The target is an Activator of Hsp90 ATPase 1 family protein from Flavobacteriaceae, possibly a single domain of it: MIPIVVKIETNASKEKIWQAITEVNQMTKWFFEKIPDFEAKVGFETSFNVKSTTRDFYHQWKVKEVMLYERISYAWNYKDIIGESLSVFEIEDVDGKSILTISCFGLESLPKNIPEFTRESCLGGWNYFANRLKEYLEK

The starting binder is a nanobody: EVKLVESGGGLVQPGGSLRLSCAASGSISDMSSVGWYRQTPGKQRDLVADIRAGGSINYGDSVKGRFTISRDNTKNTVYLQMNSLKPEDTAVYYCYGEYFYTDPYWGQGTQVTVSS

The predicted pose of the binder on its target:
Amino acid sequence: MIPIVVKIETNASKEKIWQAITEVNQMTKWFFEKIPDFEAKVGFETSFNVKSTTRDFYHQWKVKEVMLYERISYAWNYKDIIGESLSVFEIEDVDGKSILTISCFGLESLPKNIPEFTRESCLGGWNYFANRLKEYLEK
Amino acid sequence: EVKLVESGGGLVQPGGSLRLSCAASGSISDMSSVGWYRQTPGKQRDLVADIRAGGSINYGDSVKGRFTISRDNTKNTVYLQMNSLKPEDTAVYYCYGEYFYTDPYWGQGTQVTVSS
Repeated sequence: MIPIVVKIETNASKEKIWQAITEVNQMTKWFFEKIPDFEAKVGFETSFNVKSTTRDFYHQWKVKEVMLYERISYAWNYKDIIGESLSVFEIEDVDGKSILTISCFGLESLPKNIPEFTRESCLGGWNYFANRLKEYLEK
Repeated sequence: EVKLVESGGGLVQPGGSLRLSCAASGSISDMSSVGWYRQTPGKQRDLVADIRAGGSINYGDSVKGRFTISRDNTKNTVYLQMNSLKPEDTAVYYCYGEYFYTDPYWGQGTQVTVSS
């Protein structure tokens, strides 16, 4: 049960990072364009579809933890696909810089026969989003 | 933003060979899928070949045994070796790539024409 972990180091403040990962108008710039709404509030739910070349991935999120400017996590599952992962975003200050750590737990609960759910694919996707978030934050 | 640029298309006689290349401006090793589709006028794009995360390779039925997909992750380039070409292989060939969690990126396409 080793989570996927990616890290972003940036000069952006914790408040700027928090806004980028919790305000839907910002999330659609670096994350999913199709996110219809988002609130950093325990129990908040949202859903949207991402269509790959082979299938629809109808994302369903539910916010699980919120610690303002420090930590947000949400459950992540797909309509009509068994299993669920947990995505955790954590922000900390280290030596005058901010570090955002994104951790994805529970990948092993997803079907083994769907290639997009391999560790390599999921890590690649998070690397892609992390790089876009870093660029977004650094303008 | 990842950009994909195809090259290597052209006119070839039946039975001939072509090698297509697709250069990506971003990491192809991070992609959940990278490969080739083709399209003739009035039809949907059809899978030609792809390489999935973890290394598995798929081919469309009509090209299996004749075409070979490969990649060079250090050059962020994917290749399609097309042998024993037939007139039915005439199409615009599109490179594509996708990361898990994203819509696919598509190249502009390169024309392959197989005729006497």

The site spans the target's helical residues between P115 and R132, strand residues including V50, F57, H59 and Y78, and loop residues including F32, K34 and T53. Numbering is sequential along each chain, with no antibody scheme. All structures and outcomes here are computed, not measured. Each mutant alters the binder and is compared with the reference, the best design so far.

## Position 98

In CDR3, E98 hydrogen-bonds to the target's T53, including its backbone, but lies near the like-charged target residue E116. What does E98H do?

Computed binding drops sharply, and no reliable pose emerges. The hydrogen bonds probably matter more than any repulsion, and histidine may be unable to reproduce them.

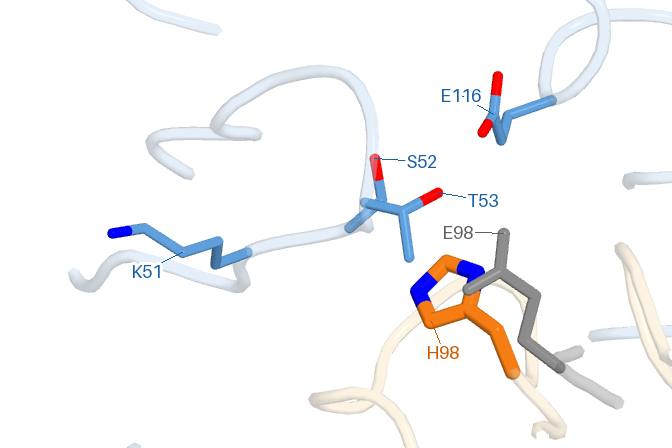
E98H near target residues S52, T53 and E116, with the old side chain gray, the new one orange and the target's residues blue. Each close-up shows one of several predicted models, with close polar atoms joined by dashes; the discussion ignores those that don't recur across predictions.

## Position 103

D103, in CDR3, only grazes the target's V50 and K51. How does D103E fare?

The modelled interaction gets stronger, and this mutant becomes the reference. E103 forms a salt bridge with the target's K34, probably because its extra methylene supplies the reach. The binder's D30 also gains a hydrogen bond to target N127.

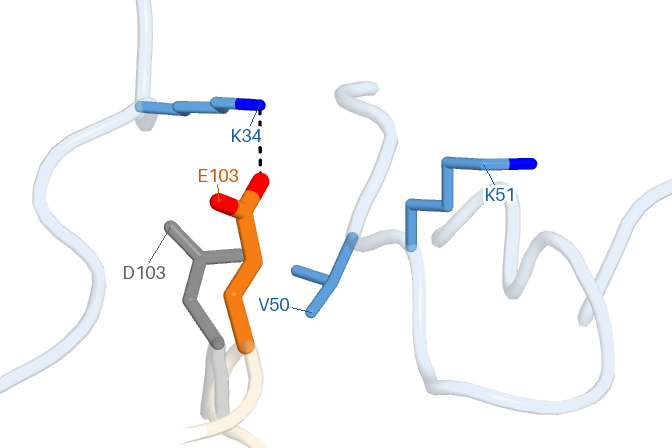
D103E with target residues K34, V50 and K51.

## Position 99

CDR3's Y99 rests against the target's Y128. What happens with Y99I?

It scores below the reference. Isoleucine still touches Y128, but the binder's D30 and P104 lose contacts with target N127 and S52, respectively. A branched side chain may support the loop less well than a flat ring.

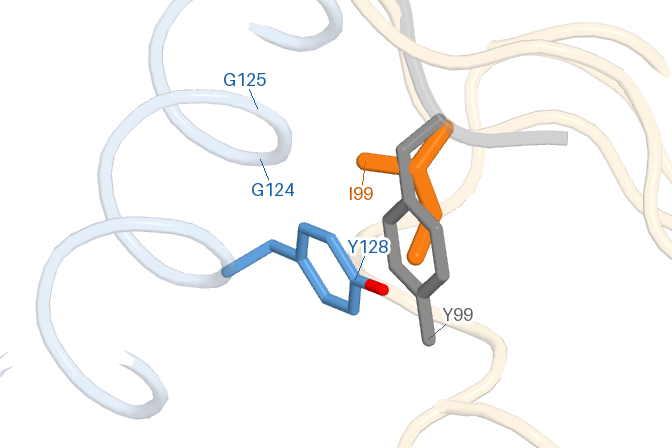
Y99I with target residues G124, G125 and Y128.

## Positions 30, 53, 99 and 100

Binder D30 (CDR1) contacts target G124 and N127, A53 (CDR2) meets E120 and S121, and Y99 meets Y128. F100 (CDR3) lies against the target's F57, Y78, E116, F117 and C122. What comes of D30G+A53N+Y99T+F100L?

Computed binding goes down. The pose shifts: N53 hydrogen-bonds to target S121 and L100 reaches V50 and H59, but T99 has no steady partner and the binder's R52 loses its salt bridge to target E116. The losses apparently outweigh the gains, though no single mutation can be blamed.

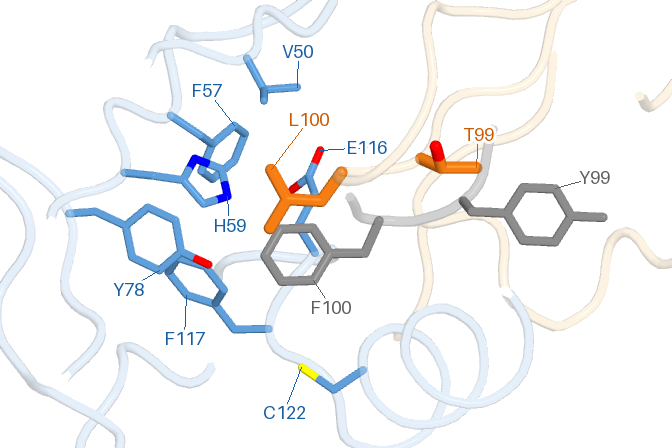
F100L and Y99T with target residues including V50, F57, H59 and Y78.

## Positions 30, 32, 52 and 101

Beside D30 and its bond to target N127, CDR1's S32 brushes target E116 and S121. R52 (CDR2) pairs with E116, while Y101 (CDR3) contacts the target's F32, W76, G125, W126 and F129. How does D30Y+S32T+R52Y+Y101F compare?

The modelled interaction weakens. T32 hydrogen-bonds to S121, but the salt bridge and the hydrogen bonds to N127 and W126 disappear, and F101 retains only F32. The lost polar contacts may together explain the decline.

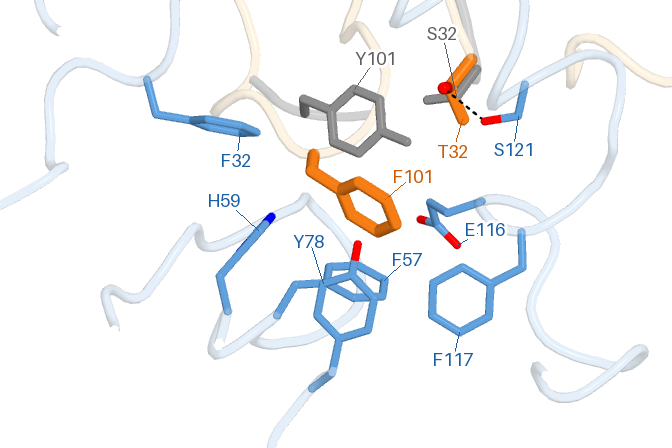
Y101F and S32T with target residues including F32, E116 and S121.

## Positions 30, 32, 99 and 103

The binder's D30, Y99 and E103 engage target N127, Y128 and K34, respectively, and S32 sits lightly by S121. Where does D30N+S32H+Y99M+E103D land?

It lands far below the reference, without a dependable pose. Reversing D103E and replacing Y99 are both plausible costs, given the single mutants, but their shares are unknown.

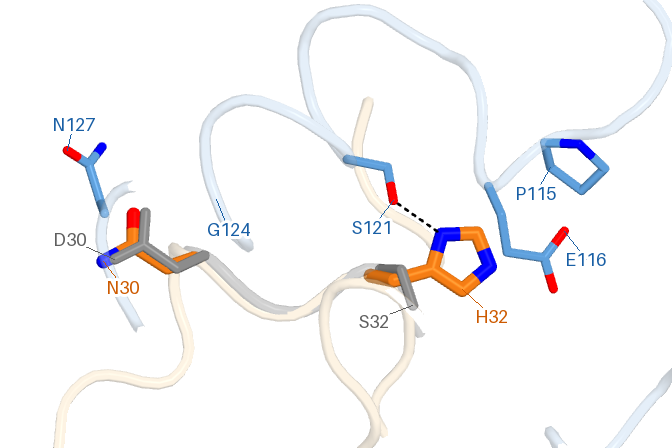
D30N and S32H with target residues including E116, S121, G124 and N127.

## Position 101

Binder Y101 lies among the target's aromatic F32, W76, W126 and F129, hydrogen-bonding to W126. What is the effect of Y101V?

Computed binding goes up, and the mutation is carried forward. Valine keeps F32 and now meets target F57, H59 and Y78, while the binder's S32 gains a hydrogen bond to target S121. A compact hydrophobic group seems to let the loop settle against the strands.

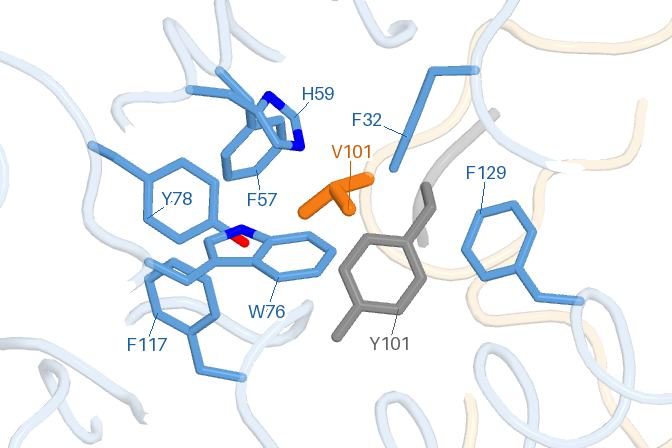
Y101V with target residues including F32, F57, H59, W76 and Y78.

## Position 105

CDR3's Y105 both presses against and hydrogen-bonds to the target's Y128. What follows from Y105F, which removes its hydroxyl?

The predicted interaction is weaker. Phenylalanine hardly reaches Y128, and the binder's S32 loses its bond to target S121. The hydroxyl probably helps hold the ring in place.

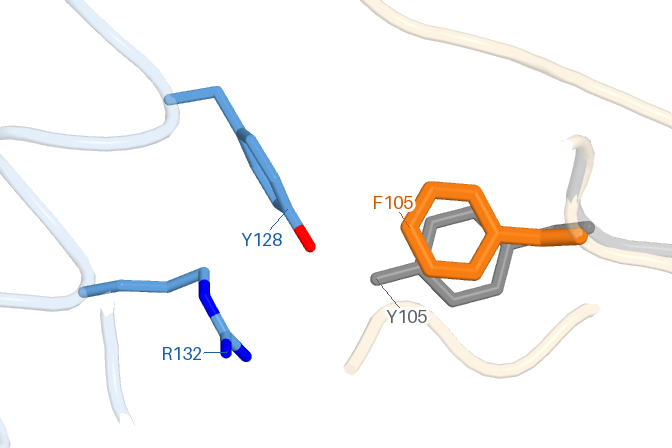
Y105F with target residues Y128 and R132.

## Position 99 again

Binder Y99 still leans on target Y128. How does the larger ring of Y99W do?

Computed binding falls steeply. Tryptophan keeps the Y128 contact, but the binder's S32 and R52 lose contacts with target S121 and P115. Those losses hardly explain so large a drop; with Y99I, it suggests that this position needs tyrosine's particular shape.

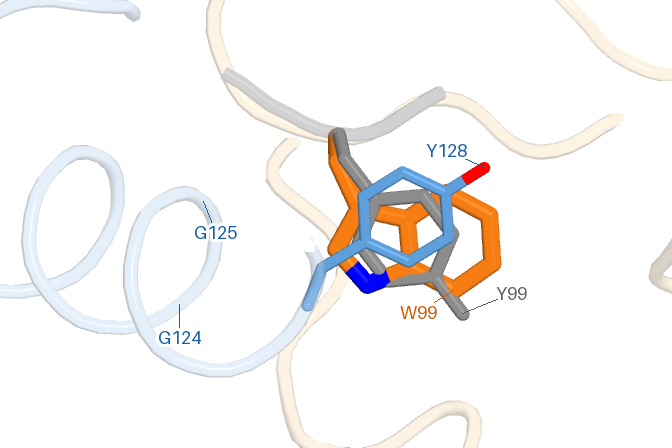
Y99W with target residues G124, G125 and Y128.

## Positions 54, 96, 100 and 103

G54 (CDR2) skims target E120, and Y96 (CDR3) touches T53. Binder F100 contacts target E116, F117 and C122, while E103 pairs with K34. What about G54Y+Y96L+F100W+E103F?

This mutant scores far below the reference, and its placement is uncertain. Phenylalanine cannot form the K34 salt bridge, and the added bulk may crowd the site.

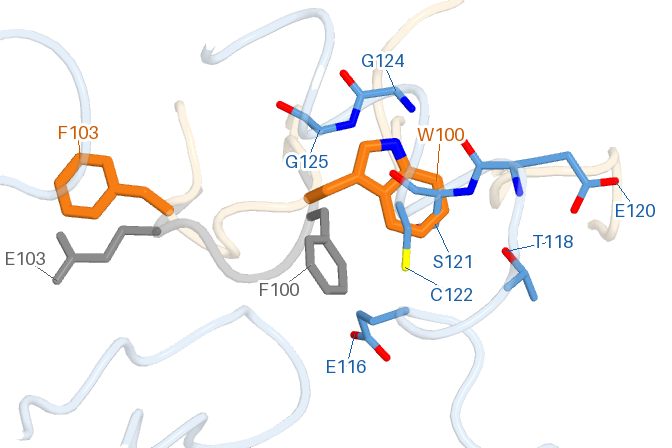
F100W and E103F, laid onto the reference's pose, with target residues including E116, S121 and C122.

## Positions 32, 52, 96 and 99

Binder S32 hydrogen-bonds to target S121, R52 contacts P115 and E116, Y96 meets T53, and Y99 meets Y128. What does S32P+R52F+Y96Q+Y99H bring?

The modelled interaction is much weaker, with no trustworthy pose. Proline lacks serine's hydroxyl and phenylalanine lacks arginine's charge, but either tyrosine replacement could also be responsible.

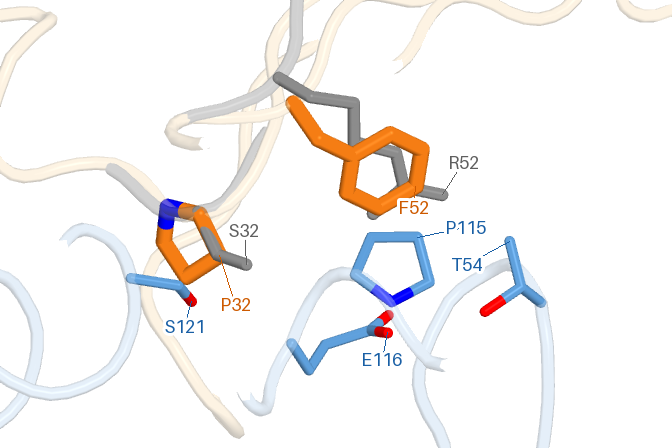
R52F and S32P with target residues T54, P115, E116 and S121.

## Positions 54, 99, 100 and 105

Binder G54 lies near target E120, F100 contacts E116, F117 and C122, and both Y99 and Y105 engage Y128. How does G54T+Y99L+F100S+Y105V turn out?

Computed binding goes far down, and no convincing pose is found. Losing both tyrosines around Y128 is a likely contributor, since separate mutations at each are unfavorable.

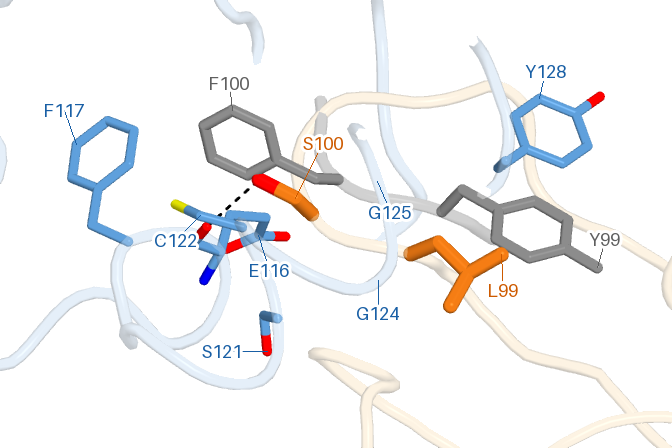
F100S and Y99L with target residues including F117, C122 and Y128.

## Position 102

T102, in CDR3, sits against the target's F129. What changes with T102K?

The mutant scores far below the reference. Lysine touches target Y128 and F129 but brings a positive charge close to the target's R132. Repulsion is a likely cost, and the binder's S32 also loses its bond to target S121.

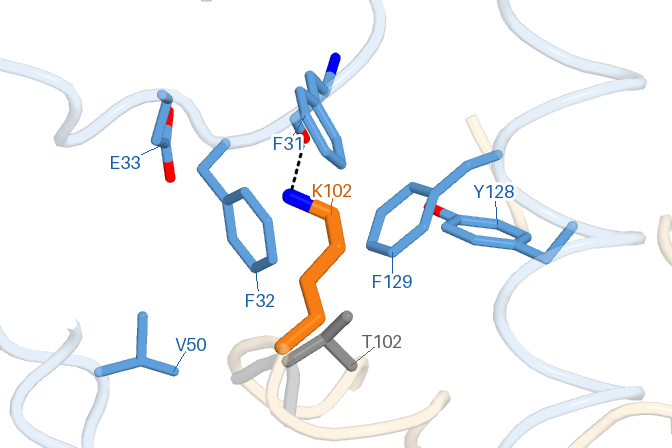
T102K with target residues including F32, Y128 and F129.

## Positions 52, 54, 56 and 100

In CDR2, R52 contacts target P115 and E116, G54 grazes E120, and S56 has no consistent partner. Binder F100 lies against target E116, F117 and C122. What results from R52K+G54D+S56R+F100G?

Computed binding rises, making this the reference. K52 keeps P115 but not the E116 salt bridge, and D54, R56 and G100 make only glancing contact. Binder V101 gains target E116 while leaving F32 and Y78. Glycine may give CDR3 room to resettle, but the contacts do not clearly explain the gain, and no mutation is isolated.

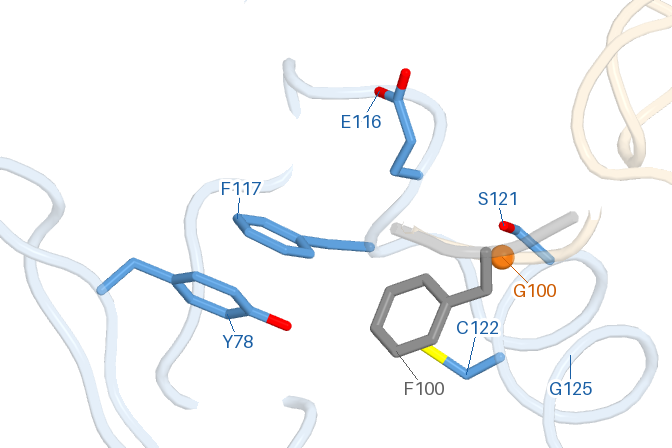
F100G with target residues including E116, F117, S121 and C122.

## Positions 54, 100, 101 and 103

Binder D54 and G100 touch the target only lightly, V101 contacts its V50, F57, H59 and E116, and E103 pairs with its K34. What does D54S+G100Y+V101Y+E103D do?

The modelled interaction gets much weaker, and the pose is unresolved. Undoing the individually favorable Y101V and D103E probably contributes, and adjacent tyrosines may crowd the loop.

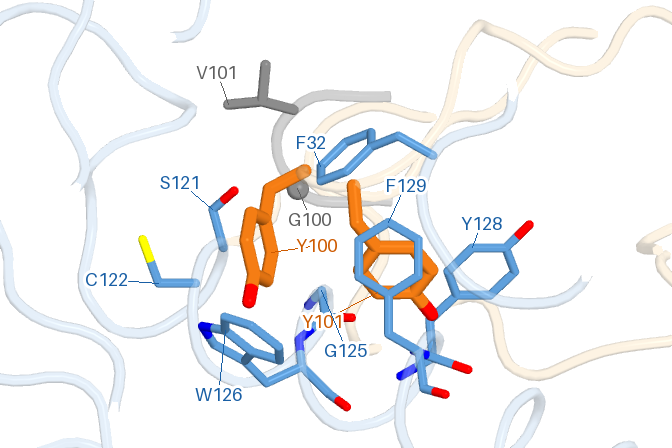
V101Y and G100Y, laid onto the reference's pose, with target residues including F32, W126 and F129.

## What the target wants

The best design carries R52K+G54D+S56R+F100G+Y101V+D103E, scores far above the start and has a confidently predicted interface: EVKLVESGGGLVQPGGSLRLSCAASGSISDMSSVGWYRQTPGKQRDLVADIKADGRINYGDSVKGRFTISRDNTKNTVYLQMNSLKPEDTAVYYCYGEYGVTEPYWGQGTQVTVSS

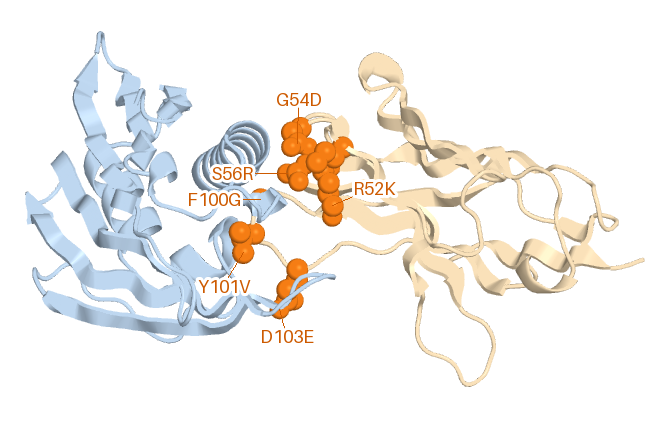
The final complex, with the target pale blue, the binder pale orange and side chains that differ from the start as orange spheres.

The predictions favor an interface carried mainly by CDR3. They prefer glutamate at binder position 98 to hydrogen-bond with target T53, and at 103 to reach target K34. Tyrosines at 99 and 105 suit the target's Y128, with the hydroxyl at 105 apparently important. At 101, compact, hydrophobic valine suits the target's V50, F57 and H59, while threonine at 102 fits beside F129.

The best design does without a ring at 100 or a salt bridge from 52, though this evidence comes from combined mutations. The predictions argue against histidine at 98, isoleucine or tryptophan at 99, shortening 103 to aspartate, and placing a positive charge at 102 near the target's R132.